Scientist: The target is an SMI1/KNR4 family protein: MSKINELWNKEKLPTKDGIYFANGESFSFLAEFYPYVFIKKGESFNLVDFLNKNPDCITTIDIFQKIKIQMGGTCLLGEGSHGSEGFIAYISSDEKLNWVIYFEESNPFINAIELPDKFLEVESSANYRIILDLKNPINIVSIKGIEM

The starting binder is an antibody Fv: VH: EVQLQESGPSLVKPSQTLSLTCSVTGDSIKHGQWSWIRKFPGNKLEYMGYIKRSGRKIYHPSLKSRISITRDTSKNQYYLQLNSVTTEDTATYYCARFANGYWGQGTSVTVSS VL: DIVLTQSPATLSVTPGDSVSLSCRASQSVSYNLHWYQQKSHESPRLLIKYVSRSLSGIPSRFSGSGSGTDFTLSINSVETEDFGMYFCQQFSSGSVTFGGGTKLEIK

A model of the two together, with the target as the first chain:
């Protein structure tokens, strides 16, 4: 069982901006959320090594929404326990975690709308939206809302 | 369970510096955002500022010239300093973990000669 | 700076009455609007986060609604333990502010 699965089963996530795959791969995000939203894929990293150096970098999650995806699986959206945090998780049809995205300062993700071709538009409580390709979630497709 | 406890003087003279400590148990202050809030006589709440995970501080504009929020992660404590106090700084002071509802019990501070 | 205006300032009711407390923001805060209760000699207690999400242990008679600039806290059938101060709070646009409060008191 990968480290992210161990944390997820305890309703916990690491507090490093990124995407965590159930197979144990992890990639950082470079992200800012104020005054403008900017998200860029960062480098891969080893989650176990990160937590060994930063054992306190863990948050407890609160799930705000569960969205059943018409083409299969479920997205979970919510916050962490430290404020301003947000996460998006994808659970496959067999009820196993596929991946989870975490941001320290995104604010919670509170709603989502399924778009054609397994895309998902996800709304932050801070009045912006991101568009995810559920087939390739590491590449954030677009960001709407926070600009003038 | 996360618990926050304020400590410091209950009486401070005008022009002095008010210094308060928040001791946190059940969570690490290295994560999240940690704030100071005060309640004036008359039940008005003012969000004074907070310290982010990065150590960056965000202060209420009216206090920016005289407020300092700092932390000591090895003690799991964070601190408020408010310089040049006047009687208008008389309030109950709370520490809190940002937006998820964990507040200390509050400490009453009177500024008087 | 985002101003939150709460109305009424004081609301006098008899237990059993249903009431609505208003919070209006000077500009949109989207869903970043939260409600606190503060009873005498106690710390503020978070009741509702993100407009309508009740915390665990909050009685079902409390509910929140609204979006953008206009928000409401509703209390269905006020009980004697509900008397006290109610504050709204926002943390959108890089700021955190509280409303001026509504005092809920016995008639």
């Amino acid at each position: 069982m990968s480290k992210i699965n161990e944390l997820w089963n305890k309703e916990k996530l690491p507090t490093k901006d990124g995407i965590y795959f159930a197979n144990g791969e992890s990639f950082s995000f470079l992200a800012e959320f104020y005054p403008y939203v900017f998200i860029k894929k960062g480098e891969s990293f080893n989650l176990v090594d990160f937590l060994n150096k930063n054992p306190d970098c863990i948050t407890t999650i609160d799930i705000f929404q569960k969205i059943k995806i018409q083409m299969g699986g479920t997205c979970l959206l919510g916050e962490g326990s430290h404020g301003s945090e947000g996460f998006i998780a994808y659970i496959s049809s067999d009820e196993k975690l596929n991946w989870v995205i975490y941001f320290e300062e995104s604010n919670p993700f509170i709603n989502a709308i399924e778009l054609p071709d397994k895309f998902l538009e996800v709304e932050s409580s801070a009045n912006y939206r991101i568009i995810l390709d559920l087939k390739n979630p590491i590449n954030i497709v677009s960001i709407k809302g926070i600009e003038m | 369970e996360v618990q926050l406890q304020e400590s410091g003087p209950s009486l401070v003279k005008p022009s002095q510096t008010l210094s308060l400590t928040c001791s946190v148990t059940g969570d690490s202050i290295k994560h999240g955002q940690w704030s100071w809030i005060r309640k004036f006589p008359g039940n008005k709440l003012e969000y004074m500022g907070y310290i982010k995970r990065s150590g960056r501080k965000i202060y209420h504009p009216s206090l920016k010239s005289r407020i300092s929020i700092t932390r000591d992660t090895s003690k799991n404590q964070y601190y408020l300093q408010l310089n040049s106090v006047t009687t208008e700084d008389t309030a109950t002071y709370y520490c809190a973990r940002f937006a998820n509802g964990y507040w200390g019990q509050g400490t009453s501070v009177t500024v008087s000669s | 700076d985002i101003v939150l205006t709460q109305s009424p300032a004081t609301l006098s009711v008899t237990p059993g009455d249903s009431v609505s407390l208003s919070c209006r923001a000077s500009q949109s805060v989207s869903y970043n609007l939260h409600w606190y209760q503060q009873k005498s000699h106690e710390s503020p207690r978070l009741l509702i986060k993100y407009v309508s999400r009740s915390l665990s242990g909050i009685p079902s008679r409390f509910s929140g609604s609204g979006s953008g600039t206009d928000f409401t806290l509703s209390i269905n059938s006020v009980e004697t333990e509900d008397f006290g101060m109610y504050f709204c709070q926002q943390f959108s646009s890089g700021s955190v502010t509280f409303g001026g409060g509504t005092k809920l008191e016995i008639k």

Where do they meet?

Colleague: Structures and binding outcomes here are all computed, not measured. Numbering is sequential along each chain, and residues without a VH or VL label are the target's. VH meets the loops carrying Asp56, Ser81, His82, Ser84, Glu104 and Glu105. VL covers acidic Asp62 and Glu79, hydrophobic Phe64, Pro108 and Ile110, and the loop from Ser125 to Asn127.

Scientist: In the model, does phenylalanine in place of VH Ile58 tighten or loosen the complex?

Colleague: It loosens the modelled complex greatly. This CDR-H2 isoleucine has no steady target contact, and the variant cannot be placed reliably, so contacts do not explain the loss.

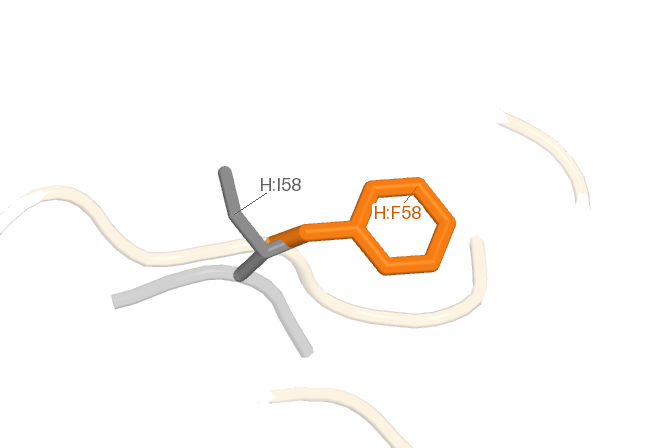
Phenylalanine in place of VH Ile58, old side chain gray and new orange, with no target residue (blue in other close-ups) near enough to draw. These views use one predicted model apiece and draw its polar contacts as dashes; the discussion ignores those that don't recur across predictions.

Scientist: Would arginine in place of VL Ser93 be a step backward?

Colleague: Yes, predicted binding worsens. The CDR-L3 serine only grazes Tyr34, and with arginine the binding arrangement is uncertain. A long, charged side chain may fit poorly there.

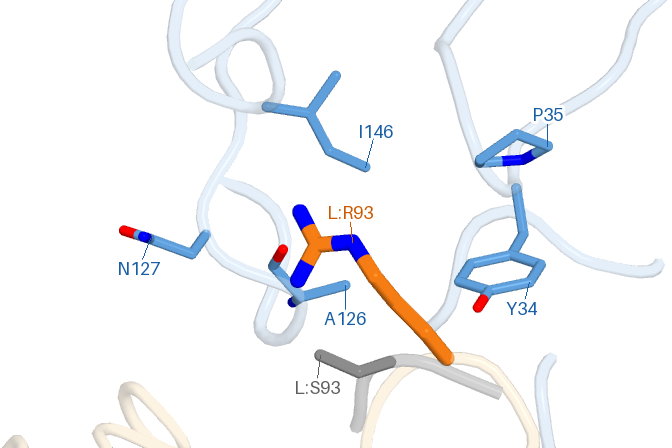
Arginine in place of VL Ser93, overlaid on the earlier pose near target Tyr34, Pro35 and Ala126.

Scientist: Is it true that tryptophan in place of VH Asp27 weakens binding?

Colleague: Yes, predicted binding is far weaker. The CDR-H1 aspartate hydrogen-bonds to His82, while the variant yields no trustworthy complex. A bulky indole probably cannot replace that small acceptor.

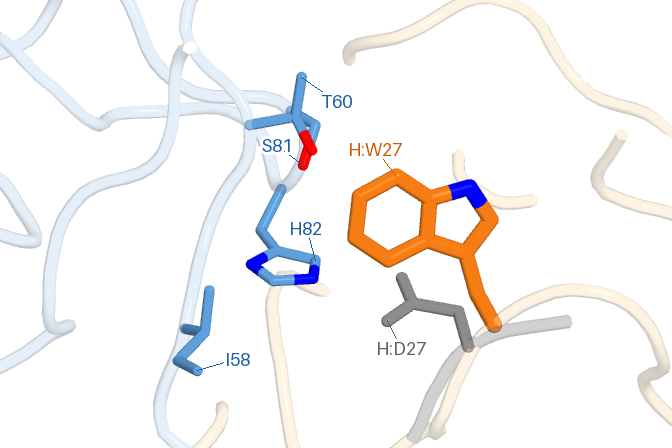
Tryptophan in place of VH Asp27, overlaid on the earlier pose near target Ile58, Ser81 and His82.

Scientist: Do valine in place of VL Tyr31 and tyrosine in place of VL Phe91 together tighten or loosen the complex?

Colleague: They loosen it sharply in the model. The original CDR-L1 tyrosine rests against Ile110, and the CDR-L3 phenylalanine brushes Asn107. The new contacts are uncertain. Valine may be too short to cover Ile110, but either edit could be responsible.

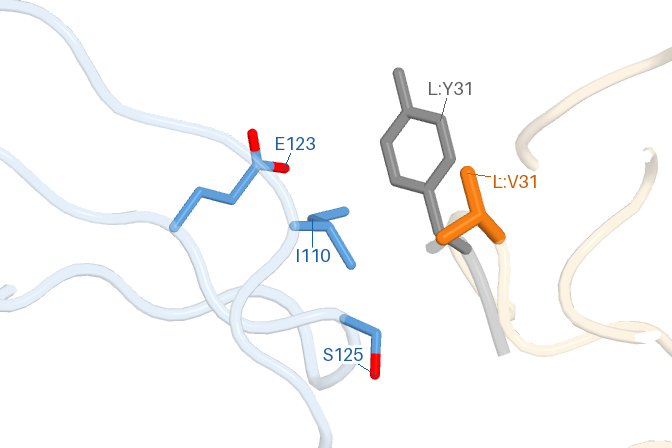
Valine in place of VL Tyr31, with target Ile110, Glu123 and Ser125.

Scientist: Would arginine in place of VL Asn32 set the binder back?

Colleague: Yes, predicted binding worsens greatly. This CDR-L1 asparagine sits against Ser125, and the variant finds no convincing position. There may be too little room for arginine.

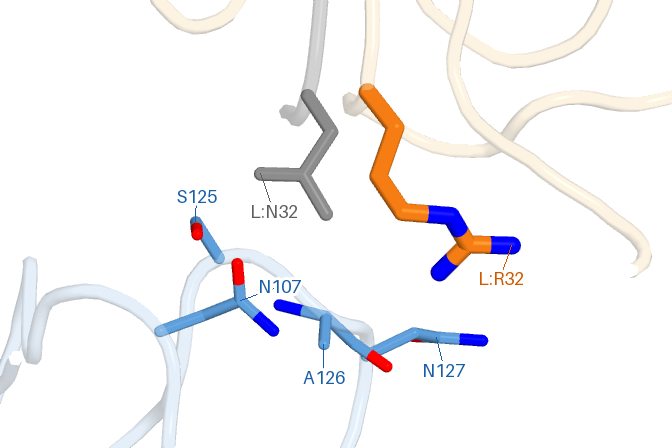
Arginine in place of VL Asn32, overlaid on the earlier pose near target Asn107, Ser125 and Ala126.

Scientist: With leucine in place of VH Lys52 and proline in place of VL Ser93, is binding poorer than for the running best, still the starting design?

Colleague: No, it is predicted to be stronger, and both edits carry forward. In CDR-H2, leucine gives up lysine's salt bridge to Glu105 but still lies against that residue. Proline nestles against Tyr34 and Ala126, where serine hardly reached Tyr34. Its compact ring may add packing and steady the loop, though neither edit can take sole credit.

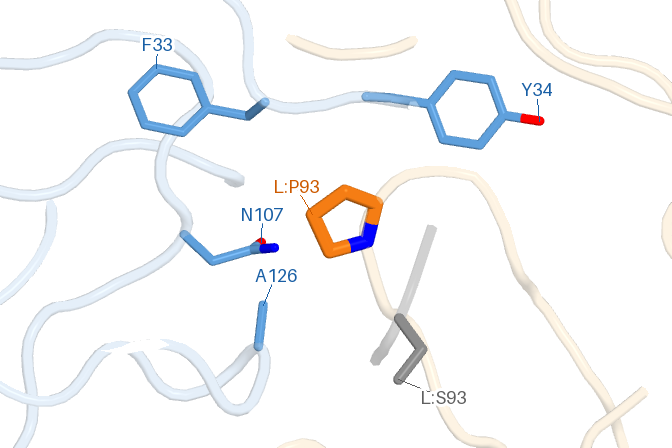
Proline in place of VL Ser93, with the old binder overlaid on the new pose, near target Phe33, Tyr34 and Ala126.

Scientist: Does aspartate in place of VL Asn32 tighten or loosen that complex?

Colleague: It tightens the modelled complex and joins the running best. Asparagine simply touched Ser125. Aspartate hydrogen-bonds to Asn107 and Ser125, adds a backbone-to-backbone bond with Ser125, and also contacts Ala126. Nearby, VL Tyr31 gains packing and a backbone bond with Ser125, and VL Ser30 meets Ala126. A short hydrogen-bond acceptor seems to seat CDR-L1 closely against this loop.

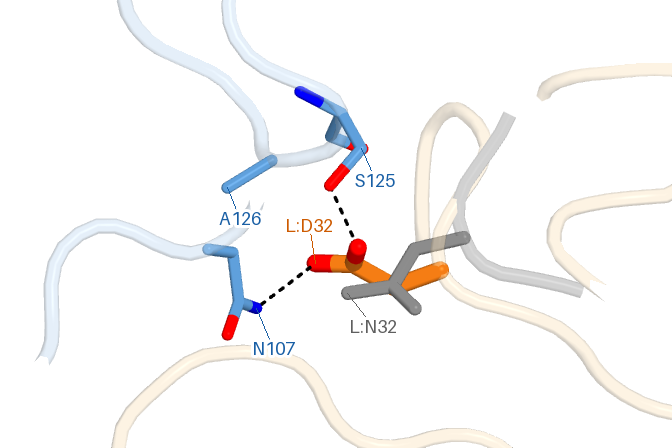
Aspartate in place of VL Asn32, with target Asn107, Ser125 and Ala126.

Scientist: Would lysine in place of VL Arg53 be a step backward?

Colleague: Yes, computed binding worsens. At this CDR-L2 position both side chains lie against Phe64, but only arginine hydrogen-bonds to its backbone. The charge is unchanged, so the guanidinium group's reach and geometry probably matter.

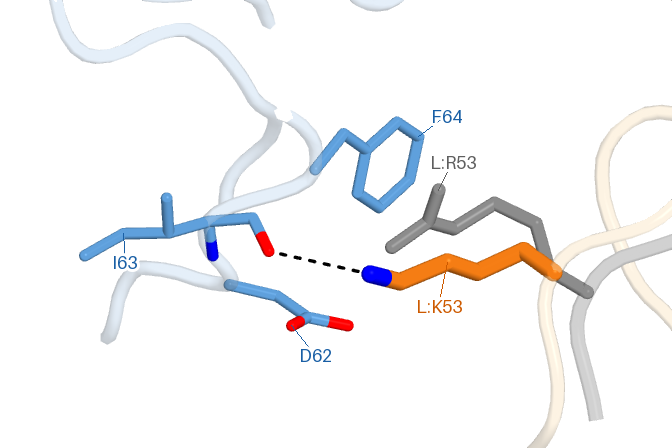
Lysine in place of VL Arg53, with target Asp62, Ile63 and Phe64.

Scientist: Is it true that arginine in place of VL Tyr50 gives poorer binding than the running best?

Colleague: Yes, according to the prediction. The CDR-L2 tyrosine touches Phe64, Glu79, Pro108 and Ser125, and hydrogen-bonds to Glu79. Arginine keeps only Phe64 and Pro108, forming no salt bridge with Glu79. Contacts also shift elsewhere, with VH Lys30 losing a salt bridge to Asp56. This mixed surface seems to suit a ring with a polar tip.

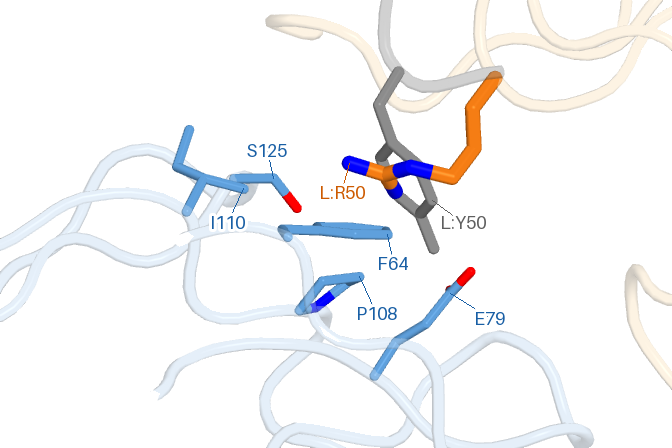
Arginine in place of VL Tyr50, with target Phe64, Glu79, Pro108 and Ser125.

Scientist: Do phenylalanine in place of VH His31 and arginine in place of VL Tyr31 tighten or loosen the complex?

Colleague: They loosen the modelled complex greatly. In CDR-H1, phenylalanine preserves histidine's packing but cannot make its hydrogen bonds to His82 and the Asp56 backbone. Arginine still touches Ile110 but loses tyrosine's packing and backbone bond with Ser125. Either loss may outweigh gains elsewhere, such as a salt bridge from VL Arg53 to Asp62.

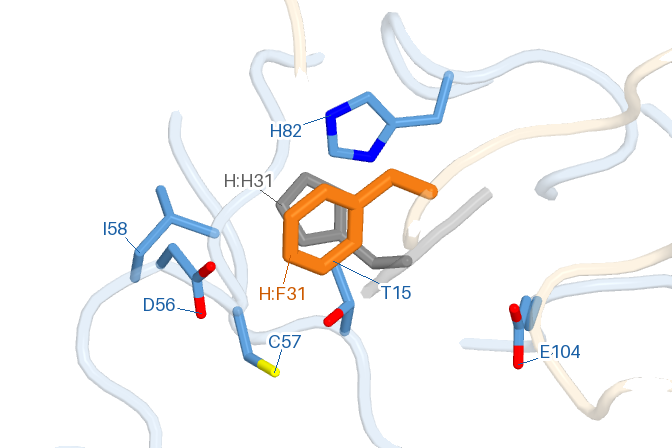
Phenylalanine in place of VH His31, with target Asp56, Cys57 and His82.

Scientist: Would tyrosine in place of VH His31, with lysine in place of VL Tyr31, be a step backward?

Colleague: Yes, a large one in the prediction. Lysine preserves the contacts with Ile110 and Ser125, but tyrosine loses histidine's hydrogen bonds and its contact with Cys57. VL Lys49 also loses its salt bridge to Asp62, while VH Arg56 gains one to Glu105. Both paired variants suggest that the histidine matters, though neither isolates it.

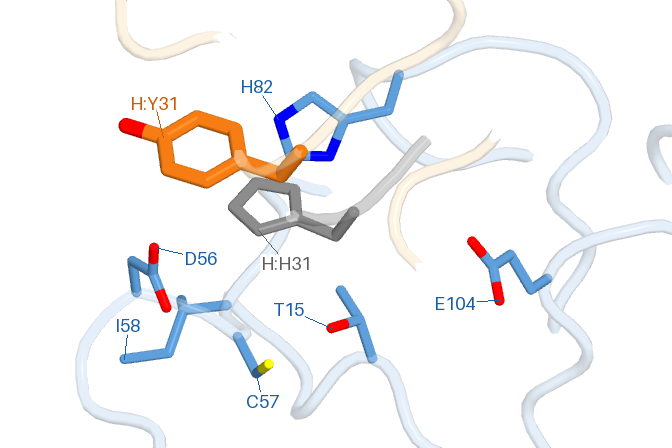
Tyrosine in place of VH His31, with target Asp56, Cys57 and His82.

Scientist: Is binding poorer with glutamine in place of VH Arg53 and aspartate in place of VL Arg53?

Colleague: Yes, it is predicted to be far poorer. The VH arginine, in CDR-H2, forms a salt bridge with Glu104, and the VL arginine holds Phe64. No dependable arrangement emerges for the variant. Making the binder more negative plausibly hurts against this acidic site, but each edit's share is unknown.

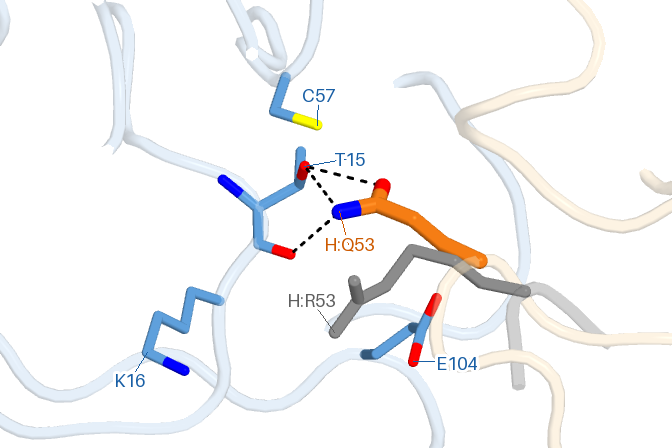
Glutamine in place of VH Arg53, with target Thr15, Lys16, Cys57 and Glu104.

Scientist: Do serine in place of VH Leu52 and asparagine in place of VL Lys49 tighten or loosen the complex?

Colleague: They loosen it severely in the model, leaving the new contacts unresolved. The leucine leans on Glu105, and the lysine, a framework residue, forms salt bridges with Asp62 and Glu79. Neutral asparagine cannot make those bridges and serine offers less packing surface, so both may contribute.

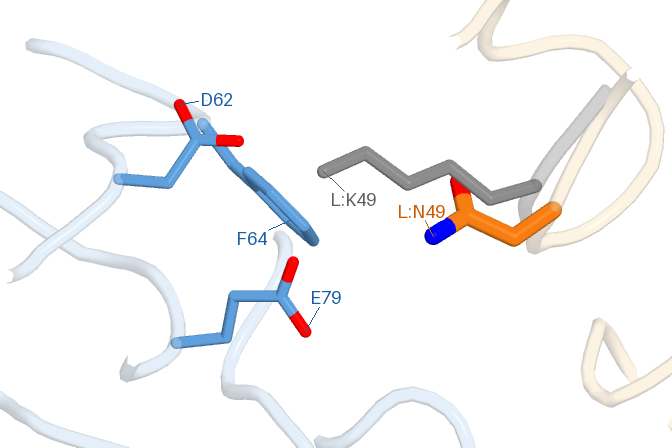
Asparagine in place of VL Lys49, overlaid on the earlier pose near target Asp62, Phe64 and Glu79.

Scientist: Would leucine in place of VH Arg56 set the binder back?

Colleague: Yes, predicted binding worsens. In the running best, this CDR-H2 arginine hydrogen-bonds to the Tyr34 backbone. Leucine, shorter and nonpolar, makes no lasting contact. New links from VH Gln33 to Glu105 and VH Arg53 to Asp17 apparently do not compensate.

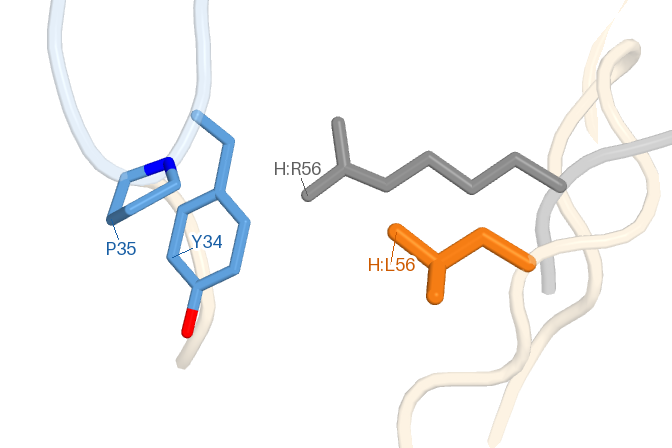
Leucine in place of VH Arg56, with target Tyr34 and Pro35.

Scientist: Is it true that glutamate in place of VL Asp32 weakens binding?

Colleague: Yes, computed binding is weaker. Glutamate still hydrogen-bonds to Asn107 and Ser125, but loses the backbone-to-backbone bond with Ser125 and the contact with Ala126. VL Ser30 and VL Pro93 also leave Ala126, and VL Lys49 loses its bridge to Asp62. The extra methylene probably holds the loops apart.

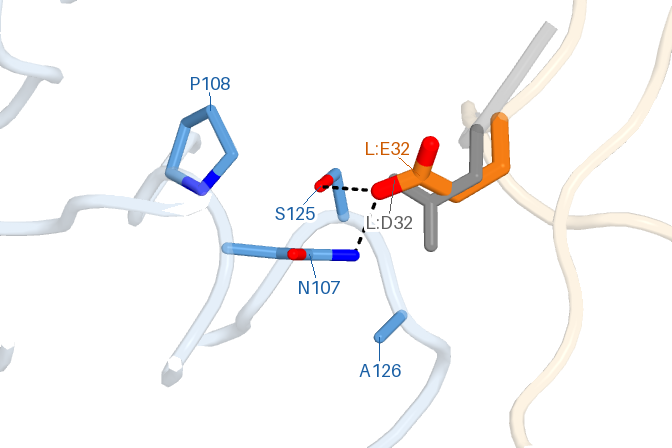
Glutamate in place of VL Asp32, with target Asn107, Ser125 and Ala126.

Scientist: Does histidine in place of VL Ser30 tighten or loosen the complex?

Colleague: It tightens the modelled complex and is kept. The CDR-L1 serine hydrogen-bonded to the backbone of Ser125 and Ala126 and touched Asn127. Histidine instead bonds to Glu123 and lies against Ser125 and Ala126. Its longer reach and polar ring seem to outweigh the losses, which include VH Lys30's bridge to Asp56 and VH His31's contact with Cys57.

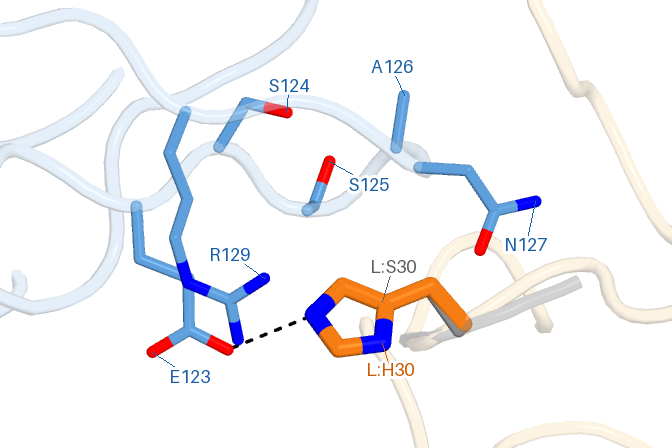
Histidine in place of VL Ser30, with target Glu123, Ser125, Ala126 and Asn127.

Scientist: Which design is best overall?

Colleague: The one with leucine in place of VH Lys52, histidine in place of VL Ser30, aspartate in place of VL Asn32 and proline in place of VL Ser93. Its interface is modelled confidently, and it is predicted to bind far better than the start: VH: EVQLQESGPSLVKPSQTLSLTCSVTGDSIKHGQWSWIRKFPGNKLEYMGYILRSGRKIYHPSLKSRISITRDTSKNQYYLQLNSVTTEDTATYYCARFANGYWGQGTSVTVSS VL: DIVLTQSPATLSVTPGDSVSLSCRASQSVHYDLHWYQQKSHESPRLLIKYVSRSLSGIPSRFSGSGSGTDFTLSINSVETEDFGMYFCQQFSPGSVTFGGGTKLEIK

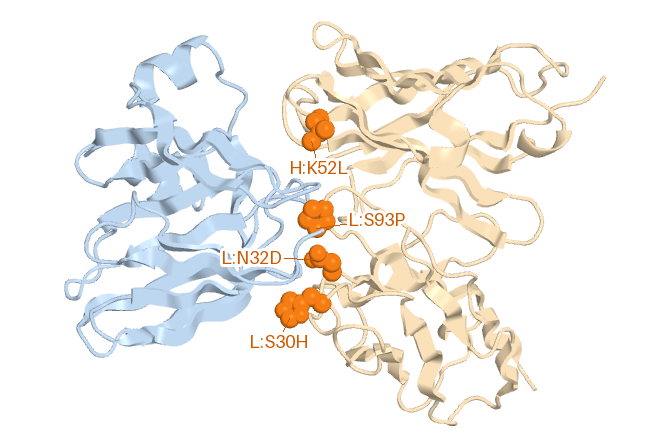
The whole final complex, target pale blue and binder pale orange, with side chains that differ from the start as orange spheres.

Scientist: What does this target want from a binder?

Colleague: The predictions favor a close, polar fit around Ser125: a short carboxylate at VL 32, and histidine at VL 30 reaching Glu123. Around Phe64 they favor VL Tyr50's ring and hydroxyl, and VL Arg53's guanidinium. They also favor keeping VH Asp27 beside His82, along with VH Arg56 and, for unexplained reasons, VH Ile58.

Support from paired edits is less certain. It points to positive VL Lys49 and VH Arg53 facing the target's acids, hydrogen-bonding VH His31, and packing from VL Tyr31, VL Pro93 and VH Leu52.

Although the site is acidic, the predictions discourage arginine at VL 32, 50 or 93. They also argue against treating glutamate as aspartate at VL 32, or lysine as arginine at VL 53: even with the charge preserved, length and hydrogen-bond geometry appear to matter.